Scientist: The target is a nuclear transport factor 2 family protein from Xanthomonadaceae, possibly just one domain: MAPDAASEPVVIRNYVNVLLRPDRTLSDAFWRGGTAGSHPDDQVLRAIPNLRTLRVDTASPIARDTAVPSRLREVPVRVRAVTAEDILYYDGWYRLEPRADGSGWEITGASLQPVLR

The starting antibody Fv, numbered sequentially along each chain, is: VH: QVQLQQSGPGLVKPSQTLSLTCGISGDSITNDNAFWNWLRQSPSRGLEWLGRTMADDEQINDYAVSMKSRITINPDTSRNQFSLQLNSVTPEDTAVYYCARKNFIQTRYGRKISEVWGRGTLVTVSS VL: QSVLTQPPSASGTPGQRVTISCSGSSSNIGYSTVNWYQQVPGKPPKLLIYYNDQRPSGVSDRFSGSKSGTSASLAISGLQSEDEADYYCEALDKSTGGAVFGGGTKLTVL

Colleague: All structures and outcomes here are predictions from a structure model, and real binding may differ.

Scientist: The first step pairs H:F104V with L:Y31I. H:Phe104, in CDR-H3, rests on target Glu85, Asp86 and Ile87, while L:Tyr31, in CDR-L1, hydrogen-bonds to target Asn50. What happens?

Colleague: It ties with the starting design in silico, so the start remains the current lead. Valine keeps only Ile87 and isoleucine finds no stable partner. New contacts, including H:Gln106 bonding to the Ile87 backbone, may compensate.

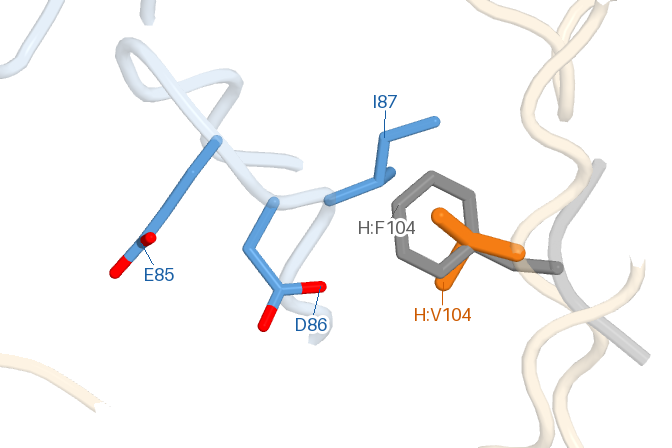
H:F104V beside target Glu85, Asp86 and Ile87, with the old side chain gray, the new one orange and target residues blue. Only one of the repeated predictions is pictured each time, with dashes for its possible hydrogen bonds; the text follows the consensus of the predictions, so the two can differ.

Scientist: What about H:D56Y with H:K102G? H:Asp56, in CDR-H2, forms salt bridges with target Arg55 and Arg80, and H:Lys102 bonds to the Glu85 backbone.

Colleague: The pair underperforms badly in silico, with no reliable pose. Removing an acid between two arginines could be costly, but so could losing the lysine.

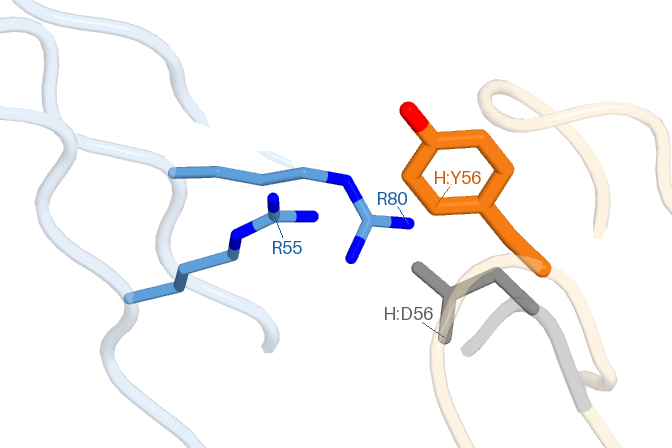
H:D56Y with target Arg55 and Arg80.

Scientist: And H:R111Y alone? That CDR-H3 arginine only grazes target Ile87.

Colleague: It underperforms in silico, and the model cannot place the complex confidently. So faint a contact doesn't explain that.

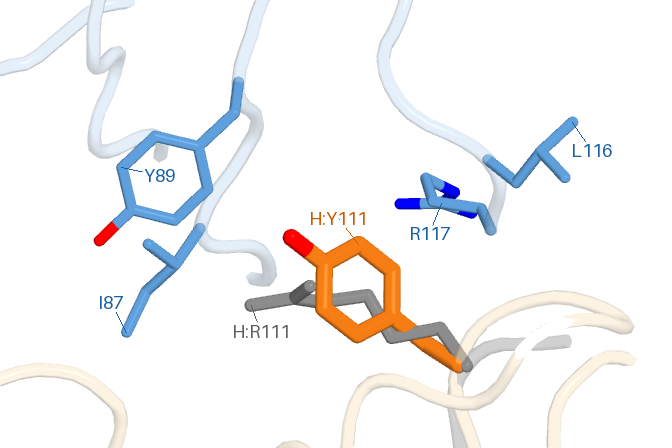
H:R111Y near target Ile87, Tyr89, Leu116 and Arg117.

Scientist: Next come H:A34Y and H:F104G. H:Ala34, in CDR-H1, brushes target Ile87, and H:Phe104 covers Glu85 through Ile87.

Colleague: In silico, this underperforms the current lead. Tyrosine still only brushes Ile87, while glycine makes a backbone hydrogen bond to it. Losing all side-chain packing at H:104 may hurt, though the tyrosine could share the blame.

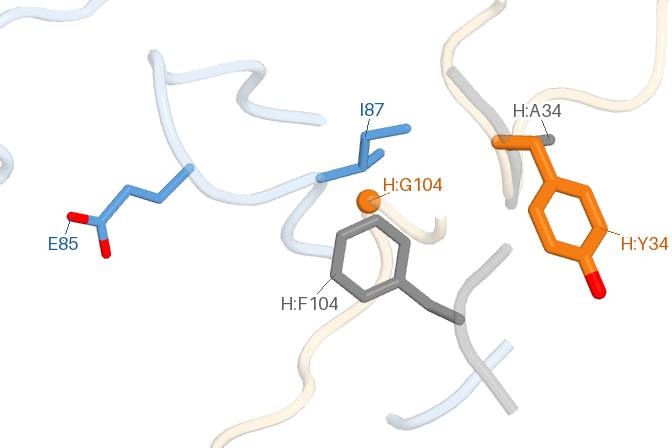
H:F104G and H:A34Y near target Glu85 and Ile87, with the old binder overlaid on the new pose.

Scientist: Suppose H:K102R joins L:Y31K, changing the partners of the target's Glu85 backbone and Asn50.

Colleague: That underperforms in silico. Neither new residue holds a steady contact, and H:Asp56 loses Arg55. Long, flexible basic side chains may fit these polar contacts poorly.

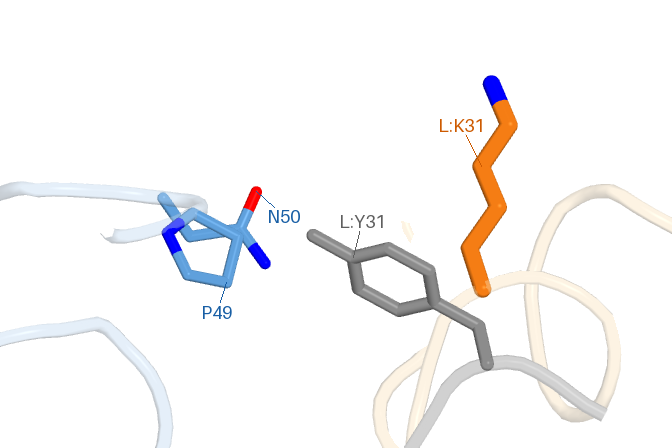
L:Y31K beside target Pro49 and Asn50.

Scientist: How about L:L92E? This CDR-L3 leucine lies against target Asn50, Ala84 and Glu85.

Colleague: It outperforms the start in silico and becomes the current lead. Glutamate keeps Ala84 and Glu85, L:Ser32 gains a bond to Glu85, and H:Gln106 pairs backbones with Arg117. An acid beside Glu85 offers no charge attraction, so the benefit may come from that resettling.

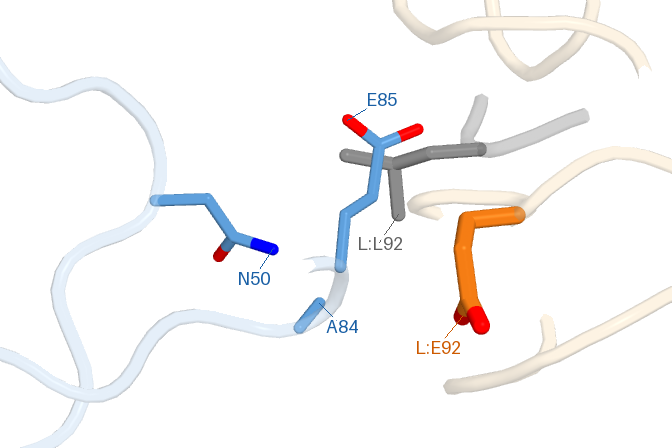
L:L92E with target Asn50, Ala84 and Glu85.

Scientist: Then H:N103H with L:T33N? H:Asn103 has no stable target contact, and L:Thr33 bonds to Glu85 through its own backbone.

Colleague: The combination outperforms in silico, and both mutations carry forward. Histidine stays unengaged, asparagine keeps the backbone bond, and H:Lys102 regains the Glu85 backbone. The loops may be better positioned, but neither mutation can be credited separately.

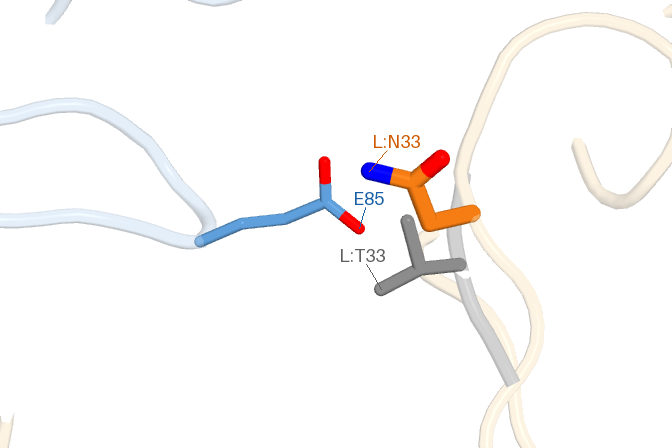
L:T33N beside target Glu85.

Scientist: Now H:D32P and L:E92L. H:Asp32, in CDR-H1, packs and backbone-bonds with target Tyr89 and forms a salt bridge with Arg117. L:Glu92 touches Ala84 and Glu85.

Colleague: Together they underperform by a wide margin in silico. Leucine recovers Asn50, but proline bonds to Arg80 instead of holding Tyr89 and Arg117. The lost charge pair probably matters, as may undoing L:L92E.

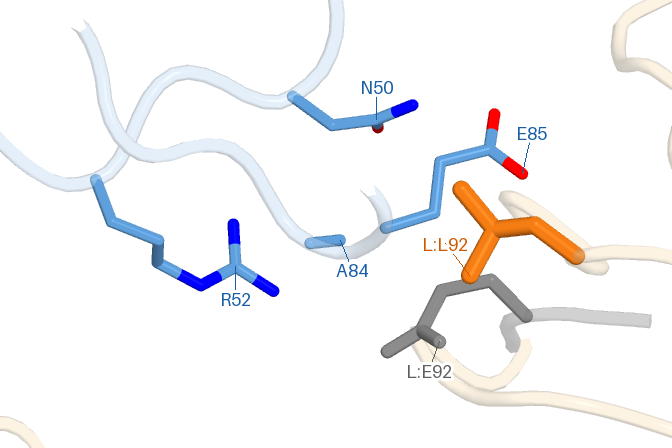
L:E92L with target Asn50, Arg52, Ala84 and Glu85.

Scientist: What does H:F35W do? The CDR-H1 phenylalanine sits against target Val82, Asp86 and Ile87.

Colleague: The tryptophan underperforms in silico. It keeps Val82 and bonds to the Thr83 and Ala84 backbone, but leaves Asp86 and Ile87, and H:Lys102 loses Glu85. The larger ring seems to disturb the fit.

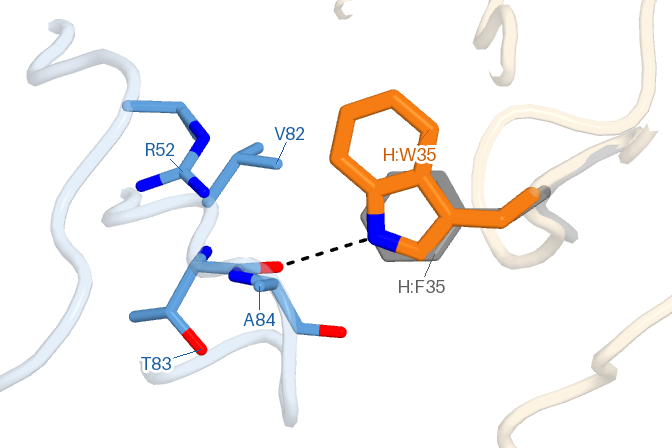
H:F35W near target Arg52, Val82, Thr83 and Ala84, with the old binder overlaid on the new pose.

Scientist: Consider H:D56I with H:Q106W. H:Asp56 bridges target Arg55 and Arg80, while H:Gln106 lies along Pro114, Val115 and Leu116 and backbone-bonds with Arg117.

Colleague: They underperform heavily in silico. Isoleucine merely leans on Arg80, and tryptophan keeps Leu116 and Arg117 but leaves Pro114 and Val115. Added hydrophobic bulk apparently cannot replace those salt bridges and that packing.

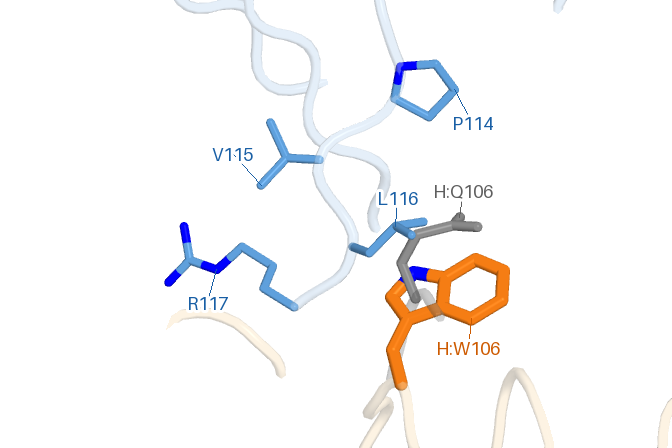
H:Q106W with target Pro114, Val115, Leu116 and Arg117.

Scientist: And H:D32F with H:Q106V? Both old residues engage target Arg117, the aspartate also holding Tyr89 and the glutamine Pro114 through Leu116.

Colleague: In silico, that design underperforms severely. Phenylalanine bonds to Arg80 through its backbone, and valine only rests on Arg117. Losing both polar links to Arg117 likely loosens the target's tail.

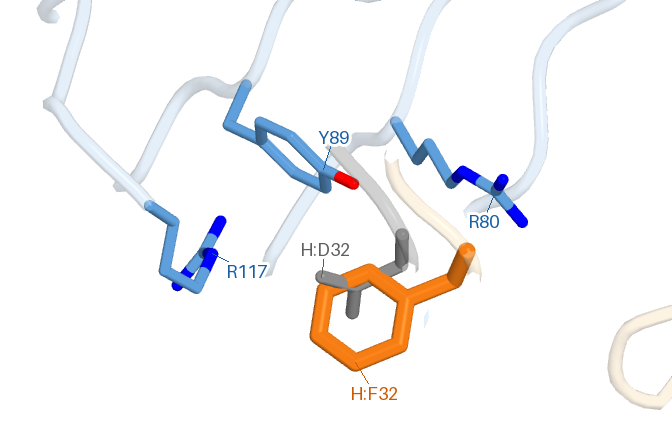
H:D32F near target Arg80, Tyr89 and Arg117.

Scientist: What about H:D57E plus H:R111L? H:Asp57 pairs with target Arg55. H:Arg111 now forms a salt bridge with Asp86, bonds to the Ile87 backbone and touches Leu88.

Colleague: They greatly underperform in silico, leaving no trustworthy pose. Glutamate preserves its charge, whereas leucine cannot make arginine's polar contacts, so I suspect H:R111L more.

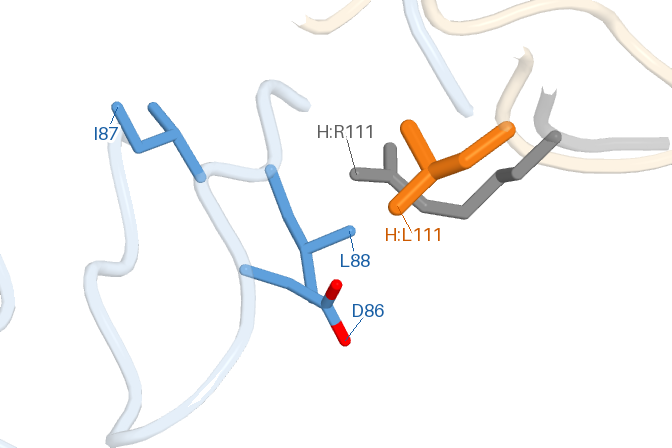
H:R111L with target Asp86, Ile87 and Leu88.

Scientist: H:Ile105, in CDR-H3, hardly reaches target Arg117. How does H:I105E fare?

Colleague: It matches the current lead in silico and isn't kept. Glutamate hardly reaches Arg117 either, so the opposite charges presumably never pair.

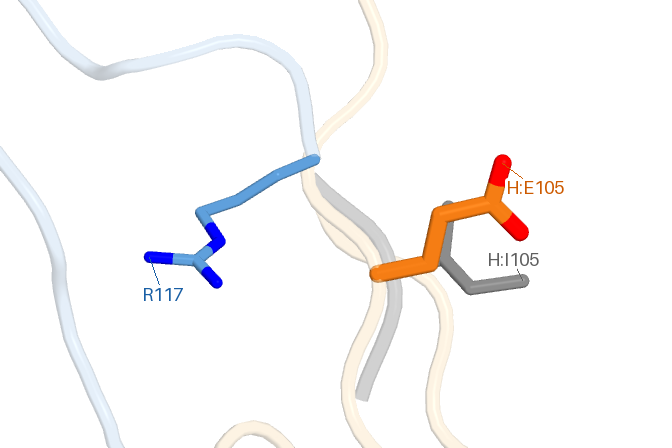
H:I105E near target Arg117.

Scientist: Take H:N33D with L:Y31L. H:Asn33 skims target Ile87, Tyr89 and Arg117, and L:Tyr31 rests on Asn50.

Colleague: This underperforms sharply in silico. The new aspartate bonds to Tyr89, but H:Asp32 abandons Tyr89 and Arg117 for Arg55 and Arg80. Leucine loses Asn50. Since L:Y31I also loses that contact in a tied design, the CDR-H1 shift is the likelier cause.

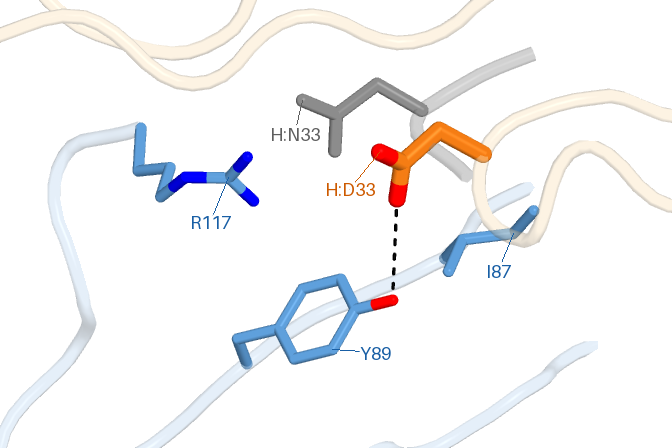
H:N33D near target Ile87, Tyr89 and Arg117.

Scientist: And H:D32T by itself, where aspartate holds target Tyr89 and Arg117?

Colleague: Threonine underperforms by a lot in silico. Its backbone bonds to Tyr89 and Arg80, but the Tyr89 packing and Arg117 salt bridge disappear. Proline and phenylalanine lose these too, which suggests the acid matters.

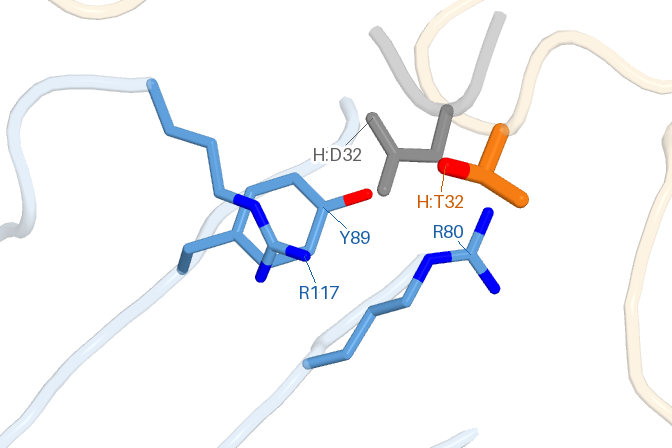
H:D32T with target Arg80, Tyr89 and Arg117.

Scientist: Next, H:M54L and L:E92A. H:Met54, in CDR-H2, contacts target Arg80, Val82 and Ile87, and L:Glu92 touches Ala84 and Glu85.

Colleague: This pair outperforms in silico and becomes the current lead. Leucine keeps Arg80 and Ile87, alanine keeps Glu85, and L:Asn33 adds a bond to Glu85. Leucine's more limited flexibility or removing an acid beside Glu85 might help, but their effects aren't separated.

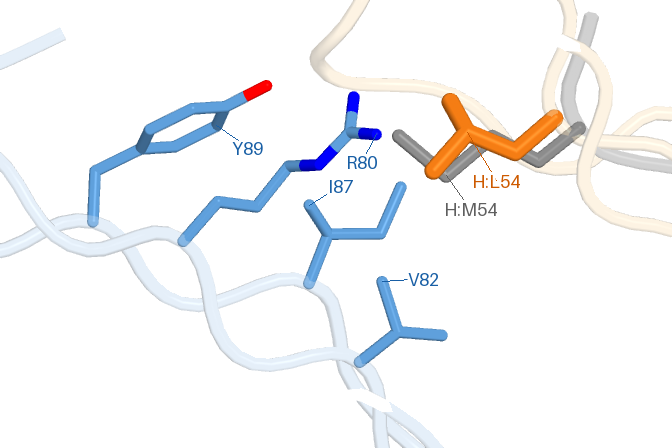
H:M54L with target Arg80, Val82, Ile87 and Tyr89.

Scientist: What of H:L54T with H:D57G? The leucine lies against target Arg80 and Ile87, and the aspartate pairs with Arg55.

Colleague: The result underperforms markedly in silico. Threonine scarcely meets Arg80, glycine has no steady contact, and H:Glu58 loses its salt bridges to Arg55 and Arg80. Shrinking both residues probably loosens CDR-H2.

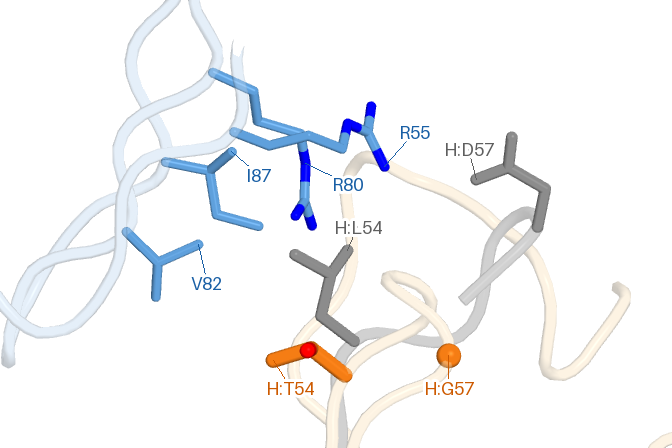
H:L54T and H:D57G near target Arg55, Arg80, Val82 and Ile87.

Scientist: Which design comes out best overall?

Colleague: The one carrying H:M54L, H:N103H, L:T33N and L:L92A. It far outperforms the start in silico, with a confidently predicted interface: VH: QVQLQQSGPGLVKPSQTLSLTCGISGDSITNDNAFWNWLRQSPSRGLEWLGRTLADDEQINDYAVSMKSRITINPDTSRNQFSLQLNSVTPEDTAVYYCARKHFIQTRYGRKISEVWGRGTLVTVSS VL: QSVLTQPPSASGTPGQRVTISCSGSSSNIGYSNVNWYQQVPGKPPKLLIYYNDQRPSGVSDRFSGSKSGTSASLAISGLQSEDEADYYCEAADKSTGGAVFGGGTKLTVL

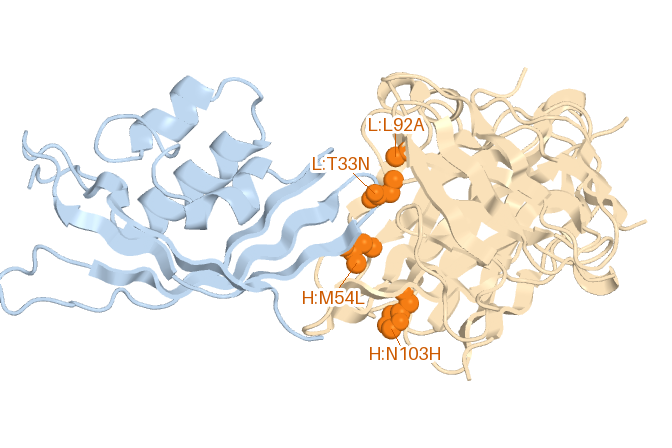
The final complex, with the target pale blue, the binder pale orange and side chains that differ from the start as orange spheres.

Scientist: So what does this target want from a binder?

Colleague: The predictions favor acids facing its arginines: H:Asp32 for Arg117, and H:Asp56, H:Asp57 and H:Glu58 for the Arg55 and Arg80 patch. Around the target's Val82 and Ile87, they favor moderately sized hydrophobic groups, namely H:Phe35, H:Leu54 and H:Phe104, though valine seems tolerable at H:104.

Target Glu85 and Asp86 suit hydrogen-bond donors and positive charge, supplied by H:Lys102, H:Arg111, L:Asn33 and L:Tyr51. Nearby, L:92 does well with alanine, and H:Gln106 suits the tail from Pro114 to Arg117.

The predictions disfavor neutralizing H:Asp32, replacing H:Arg111 and enlarging H:Phe35. Stripping acids from CDR-H2 also looks unwise, though that evidence comes only from paired mutations.